# Shaping a minibinder against a Brevibacillus DinB family protein

The target is a DinB family protein from Brevibacillus.

Target sequence: MSTAILNSGKSIRKILVHQLQSLPEEYFNVQPVPFNNTVNWNVGHIIVSLNTFLSLCGIDTIDLPEGYPGLYKMGTKPADWTDAPPSKEELLQYLTSQLNHLSEVAPEALEGALNSPITMGPLQFEQKAELCNFAFVHEAMHASTIASLLKVIKHQESATK

Starting binder sequence: SDEDELTPEERAYVLDLMIAIALKKGGGEEKKELLFELFNALANNSKKAFERVKDRAEEFLAQ

A model of the two together, with the target as the first chain:
Amino acid sequence: MSTAILNSGKSIRKILVHQLQSLPEEYFNVQPVPFNNTVNWNVGHIIVSLNTFLSLCGIDTIDLPEGYPGLYKMGTKPADWTDAPPSKEELLQYLTSQLNHLSEVAPEALEGALNSPITMGPLQFEQKAELCNFAFVHEAMHASTIASLLKVIKHQESATK
Amino acid sequence: SDEDELTPEERAYVLDLMIAIALKKGGGEEKKELLFELFNALANNSKKAFERVKDRAEEFLAQ
């Protein structure tokens, strides 16, 4: 059971890494009019959020730059950034480091109850495996936002103005 | 019909609000109420339902 969850998480991350590797860096920081964020923000948010979810499960995480929560946690947005954000290369490095780290997580690390169960309205997370699996669902939702961003960016490029 | 639907970006934002509120300590009944309203907006894919709770949810997190 836990091996399947970890394999699914690695699969989702592999798809994301592959997609982003081929994406020109200039697309990372384009914010098309209907959006409040960018590809860059969504990637950083995926990175920071996975560390948060793993930590809540009592699983060791990779080290991230100290400033990443201030750039990427819930409630942040690119419009508030004061300096150039991390590069595509740096973000891909952390995405890949987290992918490699997931291969080092023993399936037994997902066994047992959370230290602090999480309730979100009718949703209840009691077990480490449930929350870890939800971390991968969360990543997939933000990867879908990236896909929507790219669809609009590419559409606007092909439309002459 | 599509006017009331959440976009993919809005659905991710509603989920992120729910996660952040769930992880914030304190808040009691206000926290429970906000989480149920956000869930309802997400589950019904309803922009109107989200807009009714959005400001209160964001204010709760800013405290």

Every structure and verdict here comes from computational prediction, not from measured binding.

## The binder's first helix and its neighbors

What do L17Q and A22R do to the starting binder? Its Leu17 rests on the target's Met74, and its Ala22 on the target's Met120. Predicted affinity falls steeply, and no reliable pose emerges. Both mutations bring polar groups to greasy methionines, a plausible cause, though either could be responsible.

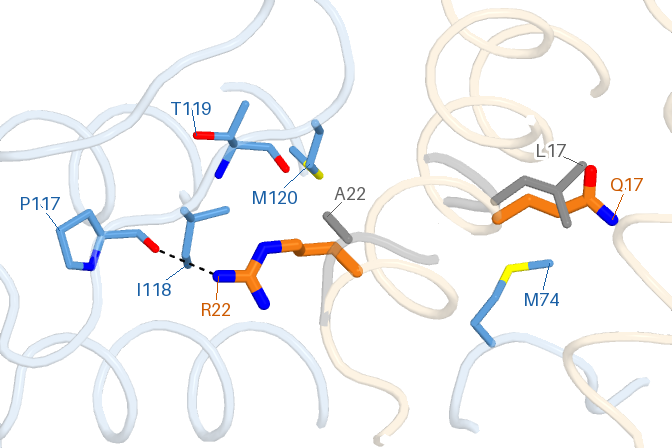
A22R and L17Q near target Met74, Ile118 and Met120, with old side chains in gray, new ones in orange and target residues in blue. The close-ups each come from a single predicted structure, whose polar contacts are dashed; the text counts only contacts that most of the models share.

How about E9L, R11F and F39M? Binder Glu9 lies against target Phe35 and Thr145, Arg11 grazes target Met141, and Phe39 leans on target Pro122 and Leu123. The calculation strongly disfavors this design and cannot place it with confidence. Two charges and an aromatic contact change together, so the cause stays open.

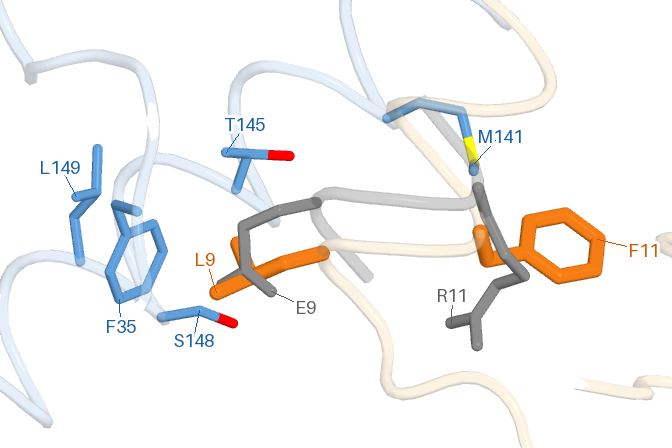
E9L and R11F beside target Phe35, Met141 and Thr145.

Can the binder take E9D, L23F and F36G? Glu9 meets the target's Phe35 and Thr145, Leu23 its Leu56 and Ile118, and Phe36 its Gly121 and Pro122. Computed binding goes down sharply. The new Phe23 adds target Thr52 and Phe53, but Asp9 loses Thr145 and Gly36 hardly reaches Gly121. Stripping the ring from position 36, and putting flexible glycine in a helix, may outweigh the gains.

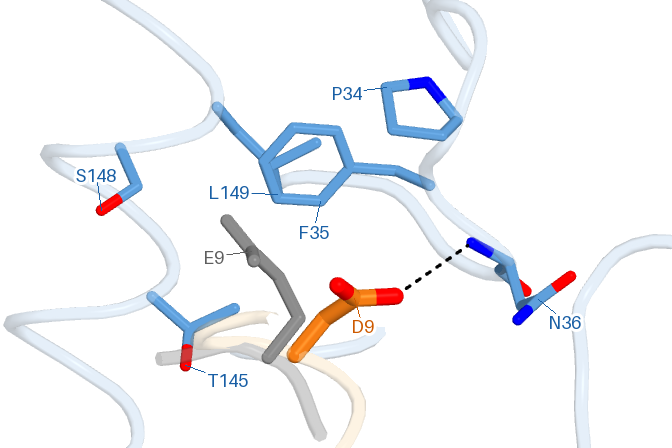
E9D with target Phe35 and Thr145.

What follows from P8S, A20R and F36L? Binder Pro8 skims target Ser144, Thr145 and Ser148, Ala20 sits on target Met74, and Phe36 covers target Gly121 and Pro122. The combination is predicted to be very damaging, leaving no trustworthy pose. A long, charged arginine may not fit where alanine did, although the other mutations could contribute.

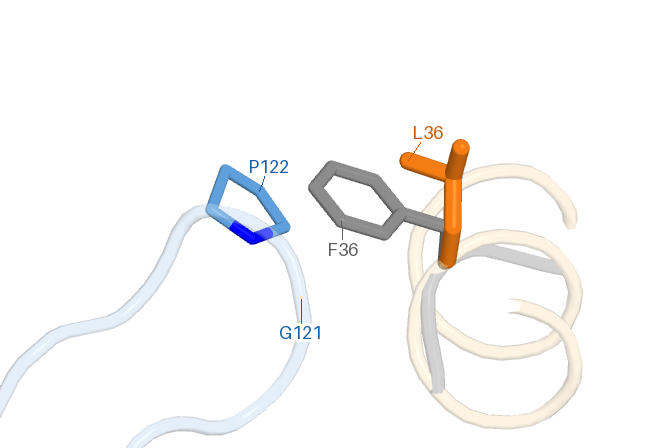
F36L overlaid on the earlier pose, beside target Gly121 and Pro122.

## The target's Met120 to Leu123 stretch

And A20G, L35F and F36Y? Binder Ala20 touches target Met74, while in the second helix Leu35 touches target Met120 and Phe36 meets target Gly121 and Pro122. Predicted affinity rises, and this design becomes the incumbent, the one that new mutations build on and are compared with.

The binder's Phe35 now spans Met120, Pro122 and Leu123, Tyr36 hydrogen-bonds to the Gly121 backbone, and Gly20 only brushes Met74. The pose shifts too: binder Ile19, Leu23 and Lys31 pick up target Met74, Phe53 and Met120, respectively, while some first-helix contacts lapse. Broader packing and the hydrogen bond probably help, but the credit cannot be divided.

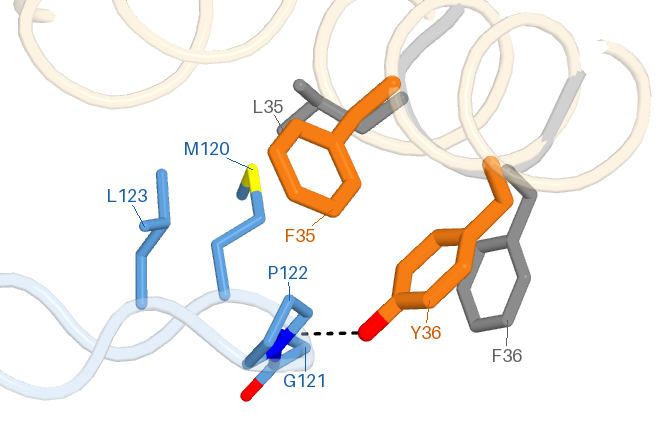
L35F and F36Y along target Met120 to Leu123, with the old binder overlaid on the new pose.

What happens with D16W and F39Y? Binder Asp16 hydrogen-bonds to the target's His45, His138 and His142, and Phe39 lies on target Pro122. Computed binding drops a long way, and the model finds no convincing arrangement. Tryptophan is the likelier culprit, since its bulky ring cannot reproduce a small carboxylate's bonds to clustered histidines.

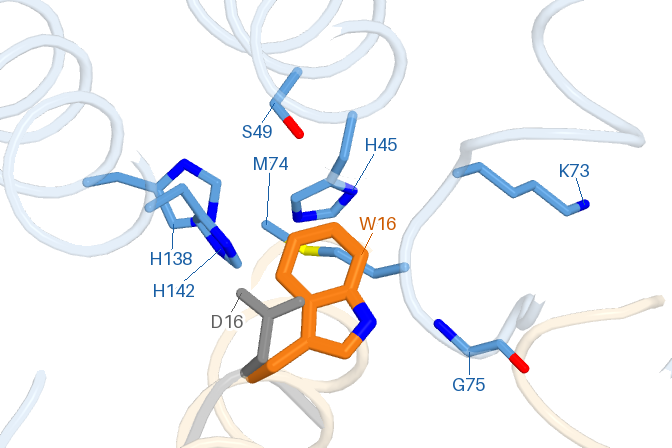
D16W overlaid on the earlier pose, among target His45, His138 and His142.

## The hydrophobic face and its margins

Do A12V and L23I make a difference? Binder Ala12 has no lasting target contact, and Leu23 nestles against target Phe53 and Leu56. The pair is favored by the calculation and joins the incumbent. Val12 reaches target Met141, while Ile23 adds target Met74 and Ile118. Binder Asp16 also gains Met141, and Ile19 gains Phe53. These branched side chains seem to fill the nonpolar surface more snugly.

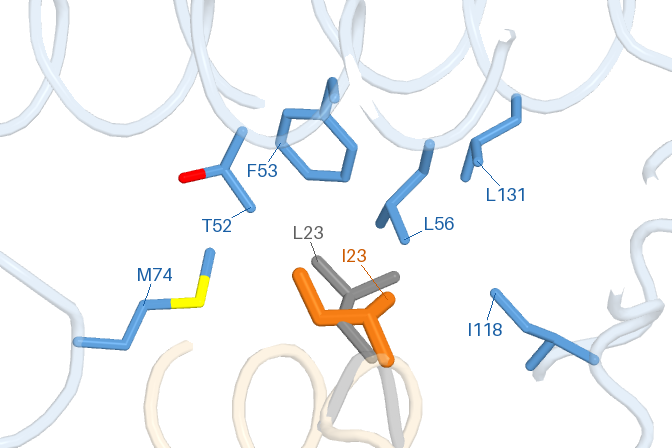
L23I among target Phe53, Leu56, Met74 and Ile118.

What about V14A with L15I? Binder Val14 makes no consistent contact, and Leu15 rests on target Met141. The mutations are predicted to be tolerated, with no real gain, so the incumbent stays. Ala14 remains out of contact and Ile15 keeps Met141, as might be expected of a swap between similar hydrophobes.

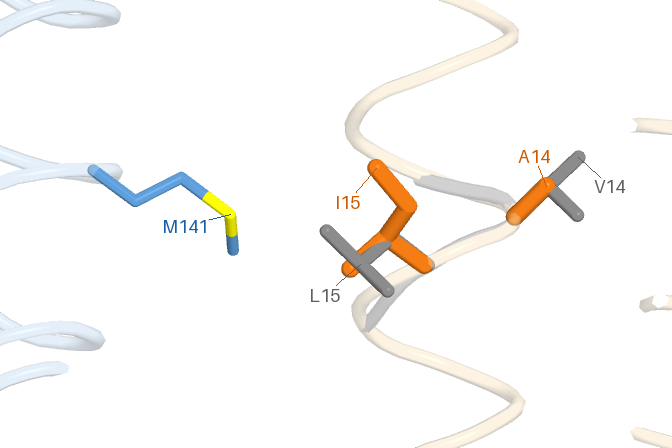
L15I and V14A with target Met141.

How do tyrosines fare in E9Y and F35Y? Binder Glu9 touches the target's Phe35, while the binder's own Phe35 covers target Met120, Pro122 and Leu123. Predicted affinity falls. Tyr9 adds target Pro34 and Ser148, and Tyr35 hydrogen-bonds to the Met120 backbone but gives up Pro122. Binder Asp16 loses Met141, and Ile23 loses Phe53. New contacts at the edges may come at the expense of central packing.

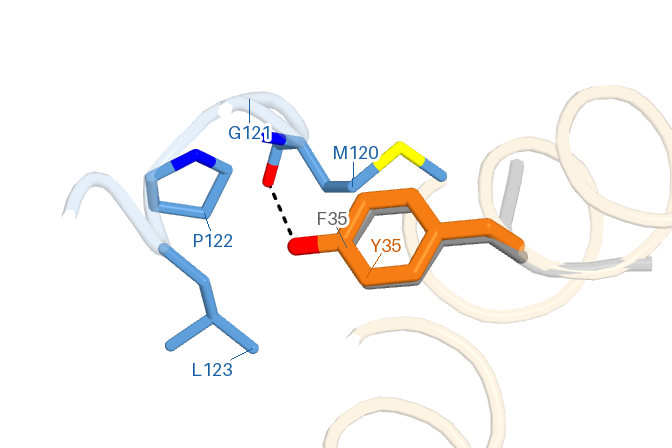
F35Y beside target Met120, Pro122 and Leu123.

Where do I19V and Q63H lead? Binder Ile19 sits among target Phe53, Met74 and Phe134, and the terminal Gln63 grazes target Lys73. Computed binding is essentially unchanged, and neither mutation is kept. Val19 holds the same partners, which may explain why, even though His63 makes no steady contact and binder Asp16 and Ile23 lose some packing.

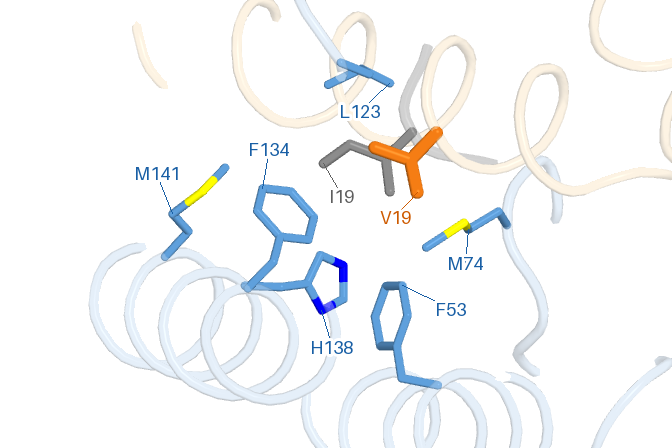
I19V among target Phe53, Met74 and Phe134.

What if Y13N accompanies V14A and L15I? Binder Tyr13 lightly touches target Asn36, Gly75 and Lys77, Val14 has no steady partner, and Leu15 meets target Met141. This set is predicted to be advantageous, and all three mutations enter the incumbent.

Asn13 only brushes Asn36, Ala14 stays clear, and Ile15 retains Met141. In the binder's third helix, Glu58 settles against target Gly75, though near the like-charged Asp80. Since V14A and L15I alone were neutral, Y13N appears to make the difference in this background, perhaps by clearing a bulky ring from beside the target's loop.

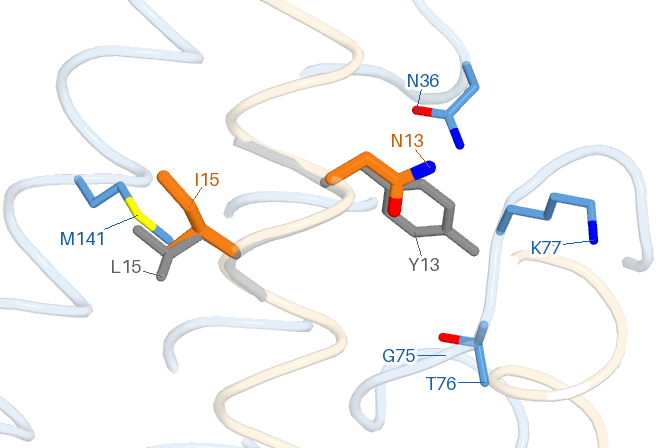
Y13N and L15I with target Asn36, Gly75, Lys77 and Met141.

## Around the target's histidines

How does the interface respond to E9L, D16W and I23F? Binder Glu9 contacts target Pro34 and Phe35, Asp16 bonds to the histidines, and Ile23 packs among target Phe53, Leu56, Met74 and Ile118. The design is heavily disfavored by the calculation, with no dependable pose. Losing the aspartate's hydrogen bonds is a natural explanation, but each of these substitutions has already appeared in a poorly ranked design.

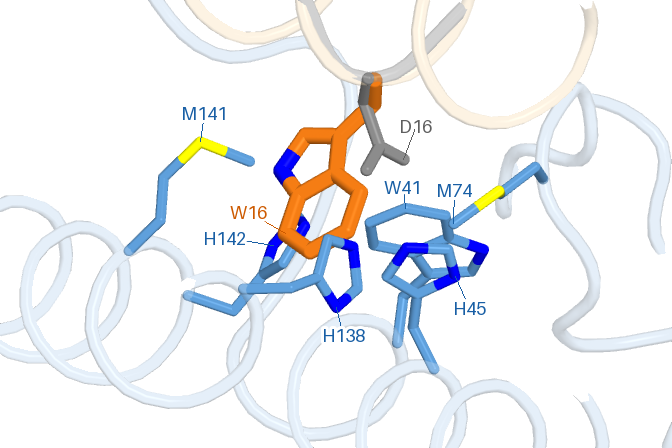
D16W overlaid on the earlier pose, near target Trp41, His45, His138 and His142.

What comes of E9P, N13G and F35Q? Glu9 lies on the target's Pro34 and Phe35, Asn13 skims its Asn36, and binder Phe35 spans its Met120, Pro122 and Leu123. Computed binding goes down. Pro9 keeps only target Phe35, Gly13 loses touch, and Gln35 retains only Met120. A few contacts appear along the first helix, but binder Ile23 loses Phe53 and Met74, and Lys31 loses Met120. Glutamine probably covers this nonpolar patch less well than phenylalanine.

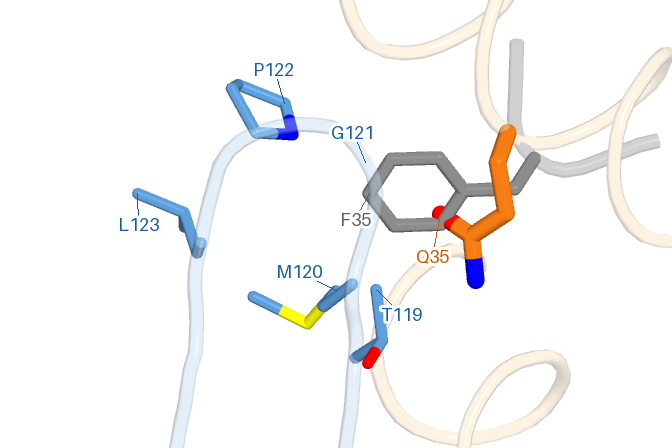
F35Q along target Met120 to Leu123.

Is there room for I15P, D16Y and F35H? Binder Ile15 touches target Met141, Asp16 engages the histidines, and Phe35 lies across the target's Met120 stretch. Predicted affinity plunges, and the binder's placement becomes uncertain. Any of the three could contribute: proline disrupts helices, tyrosine replaces the carboxylate, and histidine is more polar than phenylalanine.

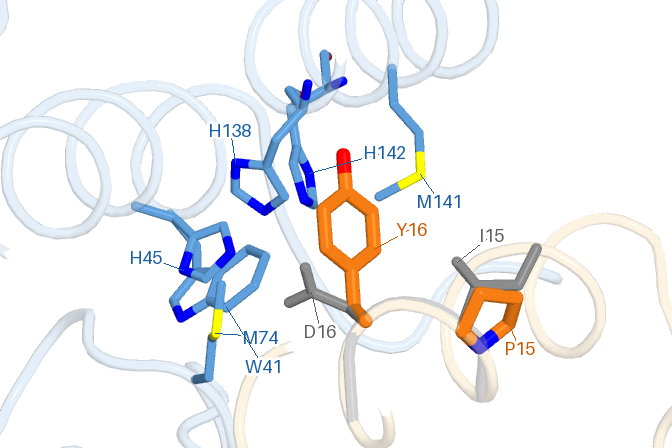
D16Y and I15P overlaid on the earlier pose, near target His45, His138, Met141 and His142.

What of D16E, Y36K and L61V? Binder Asp16 holds the histidines, and Tyr36 bonds to target Gly121. Leu61 packs against target Met74 and Gly75 while its backbone hydrogen-bonds to target Lys73. The predicted damage is severe. Glu16 still bonds to the same histidines, but Lys36 has no stable partner and Val61 keeps only Met74, with the Lys73 bond passing to binder Ala62. The lost tyrosine may matter as much as the longer acid.

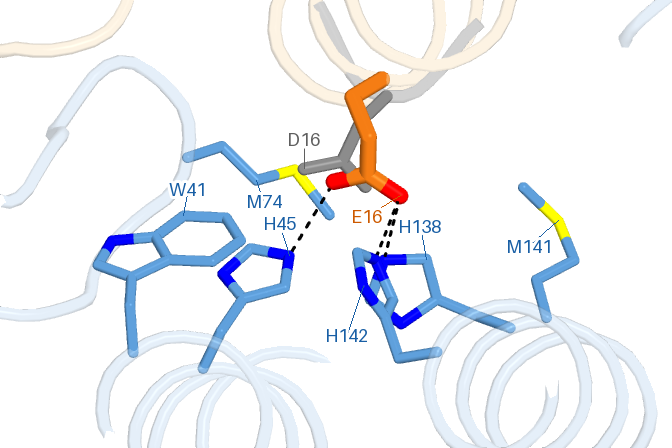
D16E among target His45, His138 and His142.

## The flanks of the interface

How do V12S and A22Y play out? Binder Val12 now only grazes target Met141 and Thr145, and Ala22 abuts target Met120. The calculation strongly disfavors the pair and yields no credible pose. Tyrosine, like arginine before it, may be too large for position 22, though the serine's share is unknown.

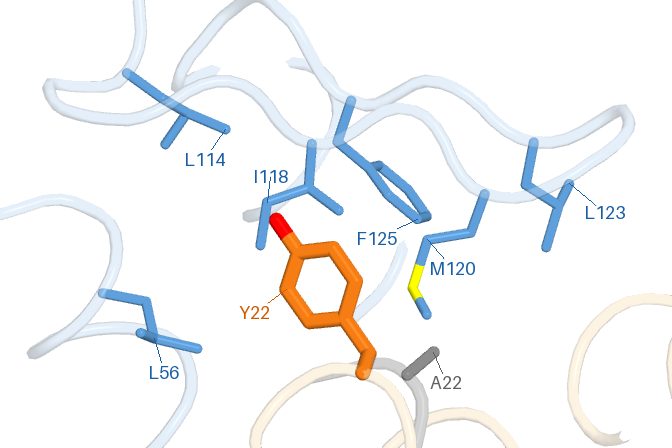
A22Y near target Ile118, Met120 and Leu123.

What is the effect of N13T and F39W? Binder Asn13 brushes target Asn36, and Phe39 rests on target Pro122. Predicted affinity holds about level, so the incumbent is retained. Thr13 has no persistent contact, while Trp39 extends to target Gly121. This edge apparently accommodates a larger ring without clear benefit.

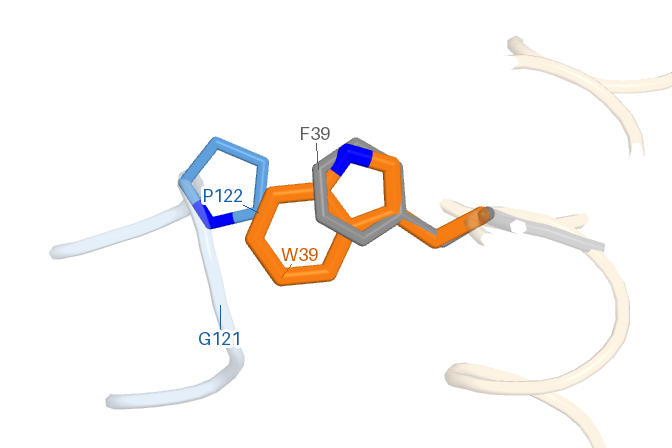
F39W beside target Gly121 and Pro122.

And D16E with L17F and E58K? Binder Asp16 bonds to the histidines, and Leu17 skims target Gly75. Glu58 touches Gly75 and forms a salt bridge with target Lys77, close to Asp80. Computed binding goes down markedly. Glu16 bonds to His138 and His142 but loses His45, Phe17 still only skims Gly75, and Lys58 sets a positive charge near Lys77. Poorer fit at the histidines and charge repulsion are both plausible causes.

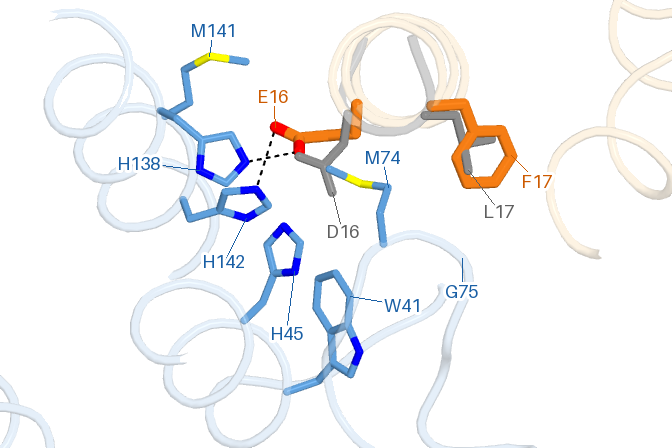
D16E and L17F with target His45, Gly75, His138 and His142.

What changes with I15V and K31F? Binder Ile15 lies on target Met141, and Lys31 on target Met120. The pair is predicted to be tolerated, without an advantage, and is not carried forward. Val15 and Phe31 keep those same partners, and scattered gains and losses elsewhere seem to cancel.

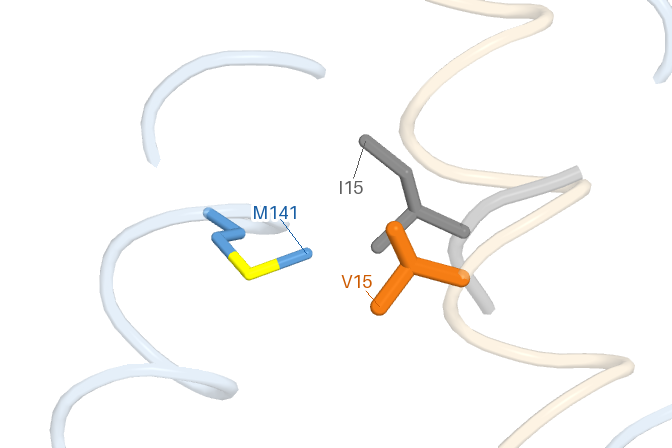
I15V beside target Met141.

## What this target asks of a binder

The best design overall carries A12V, Y13N, V14A, L15I, A20G, L23I, L35F and F36Y. Its predicted binding is far better than the starting binder's, and its modelled interface is confident.

Final binder sequence: SDEDELTPEERVNAIDLMIGIAIKKGGGEEKKELFYELFNALANNSKKAFERVKDRAEEFLAQ

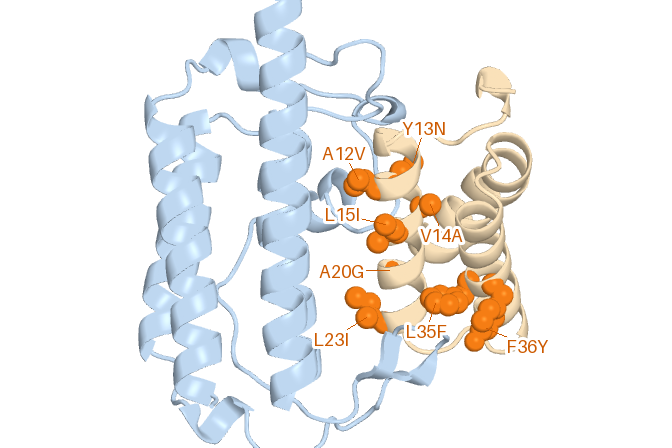
The final complex, with the target in pale blue, the binder in pale orange and side chains that differ from the start as orange spheres.

The predictions favor aspartate at binder position 16, hydrogen-bonded to target His45, His138 and His142. Every design replacing it fares far worse, even with glutamate, although it is never changed alone. Around it they favor aliphatic side chains: valine at 12 and leucine, isoleucine or valine at 15 for target Met141, isoleucine or valine at 19 for target Phe53, Met74 and Phe134, and isoleucine at 23 for the patch around target Leu56.

On the second helix, the calculation prefers Phe35 across target Met120, Pro122 and Leu123, Tyr36 bonded to the Gly121 backbone, and phenylalanine or tryptophan at 39. On the third, it supports keeping Glu58 opposite target Lys77, and Leu61 against target Met74 and Gly75. At binder position 13, asparagine or threonine appears preferable to tyrosine.

The predictions argue against large residues at binder positions 20 and 22, phenylalanine at 23, more polar replacements at 35, loss of the ring at 36, and a positive charge at 58. These cautions all come from combined mutations, so they are leads rather than firm rules.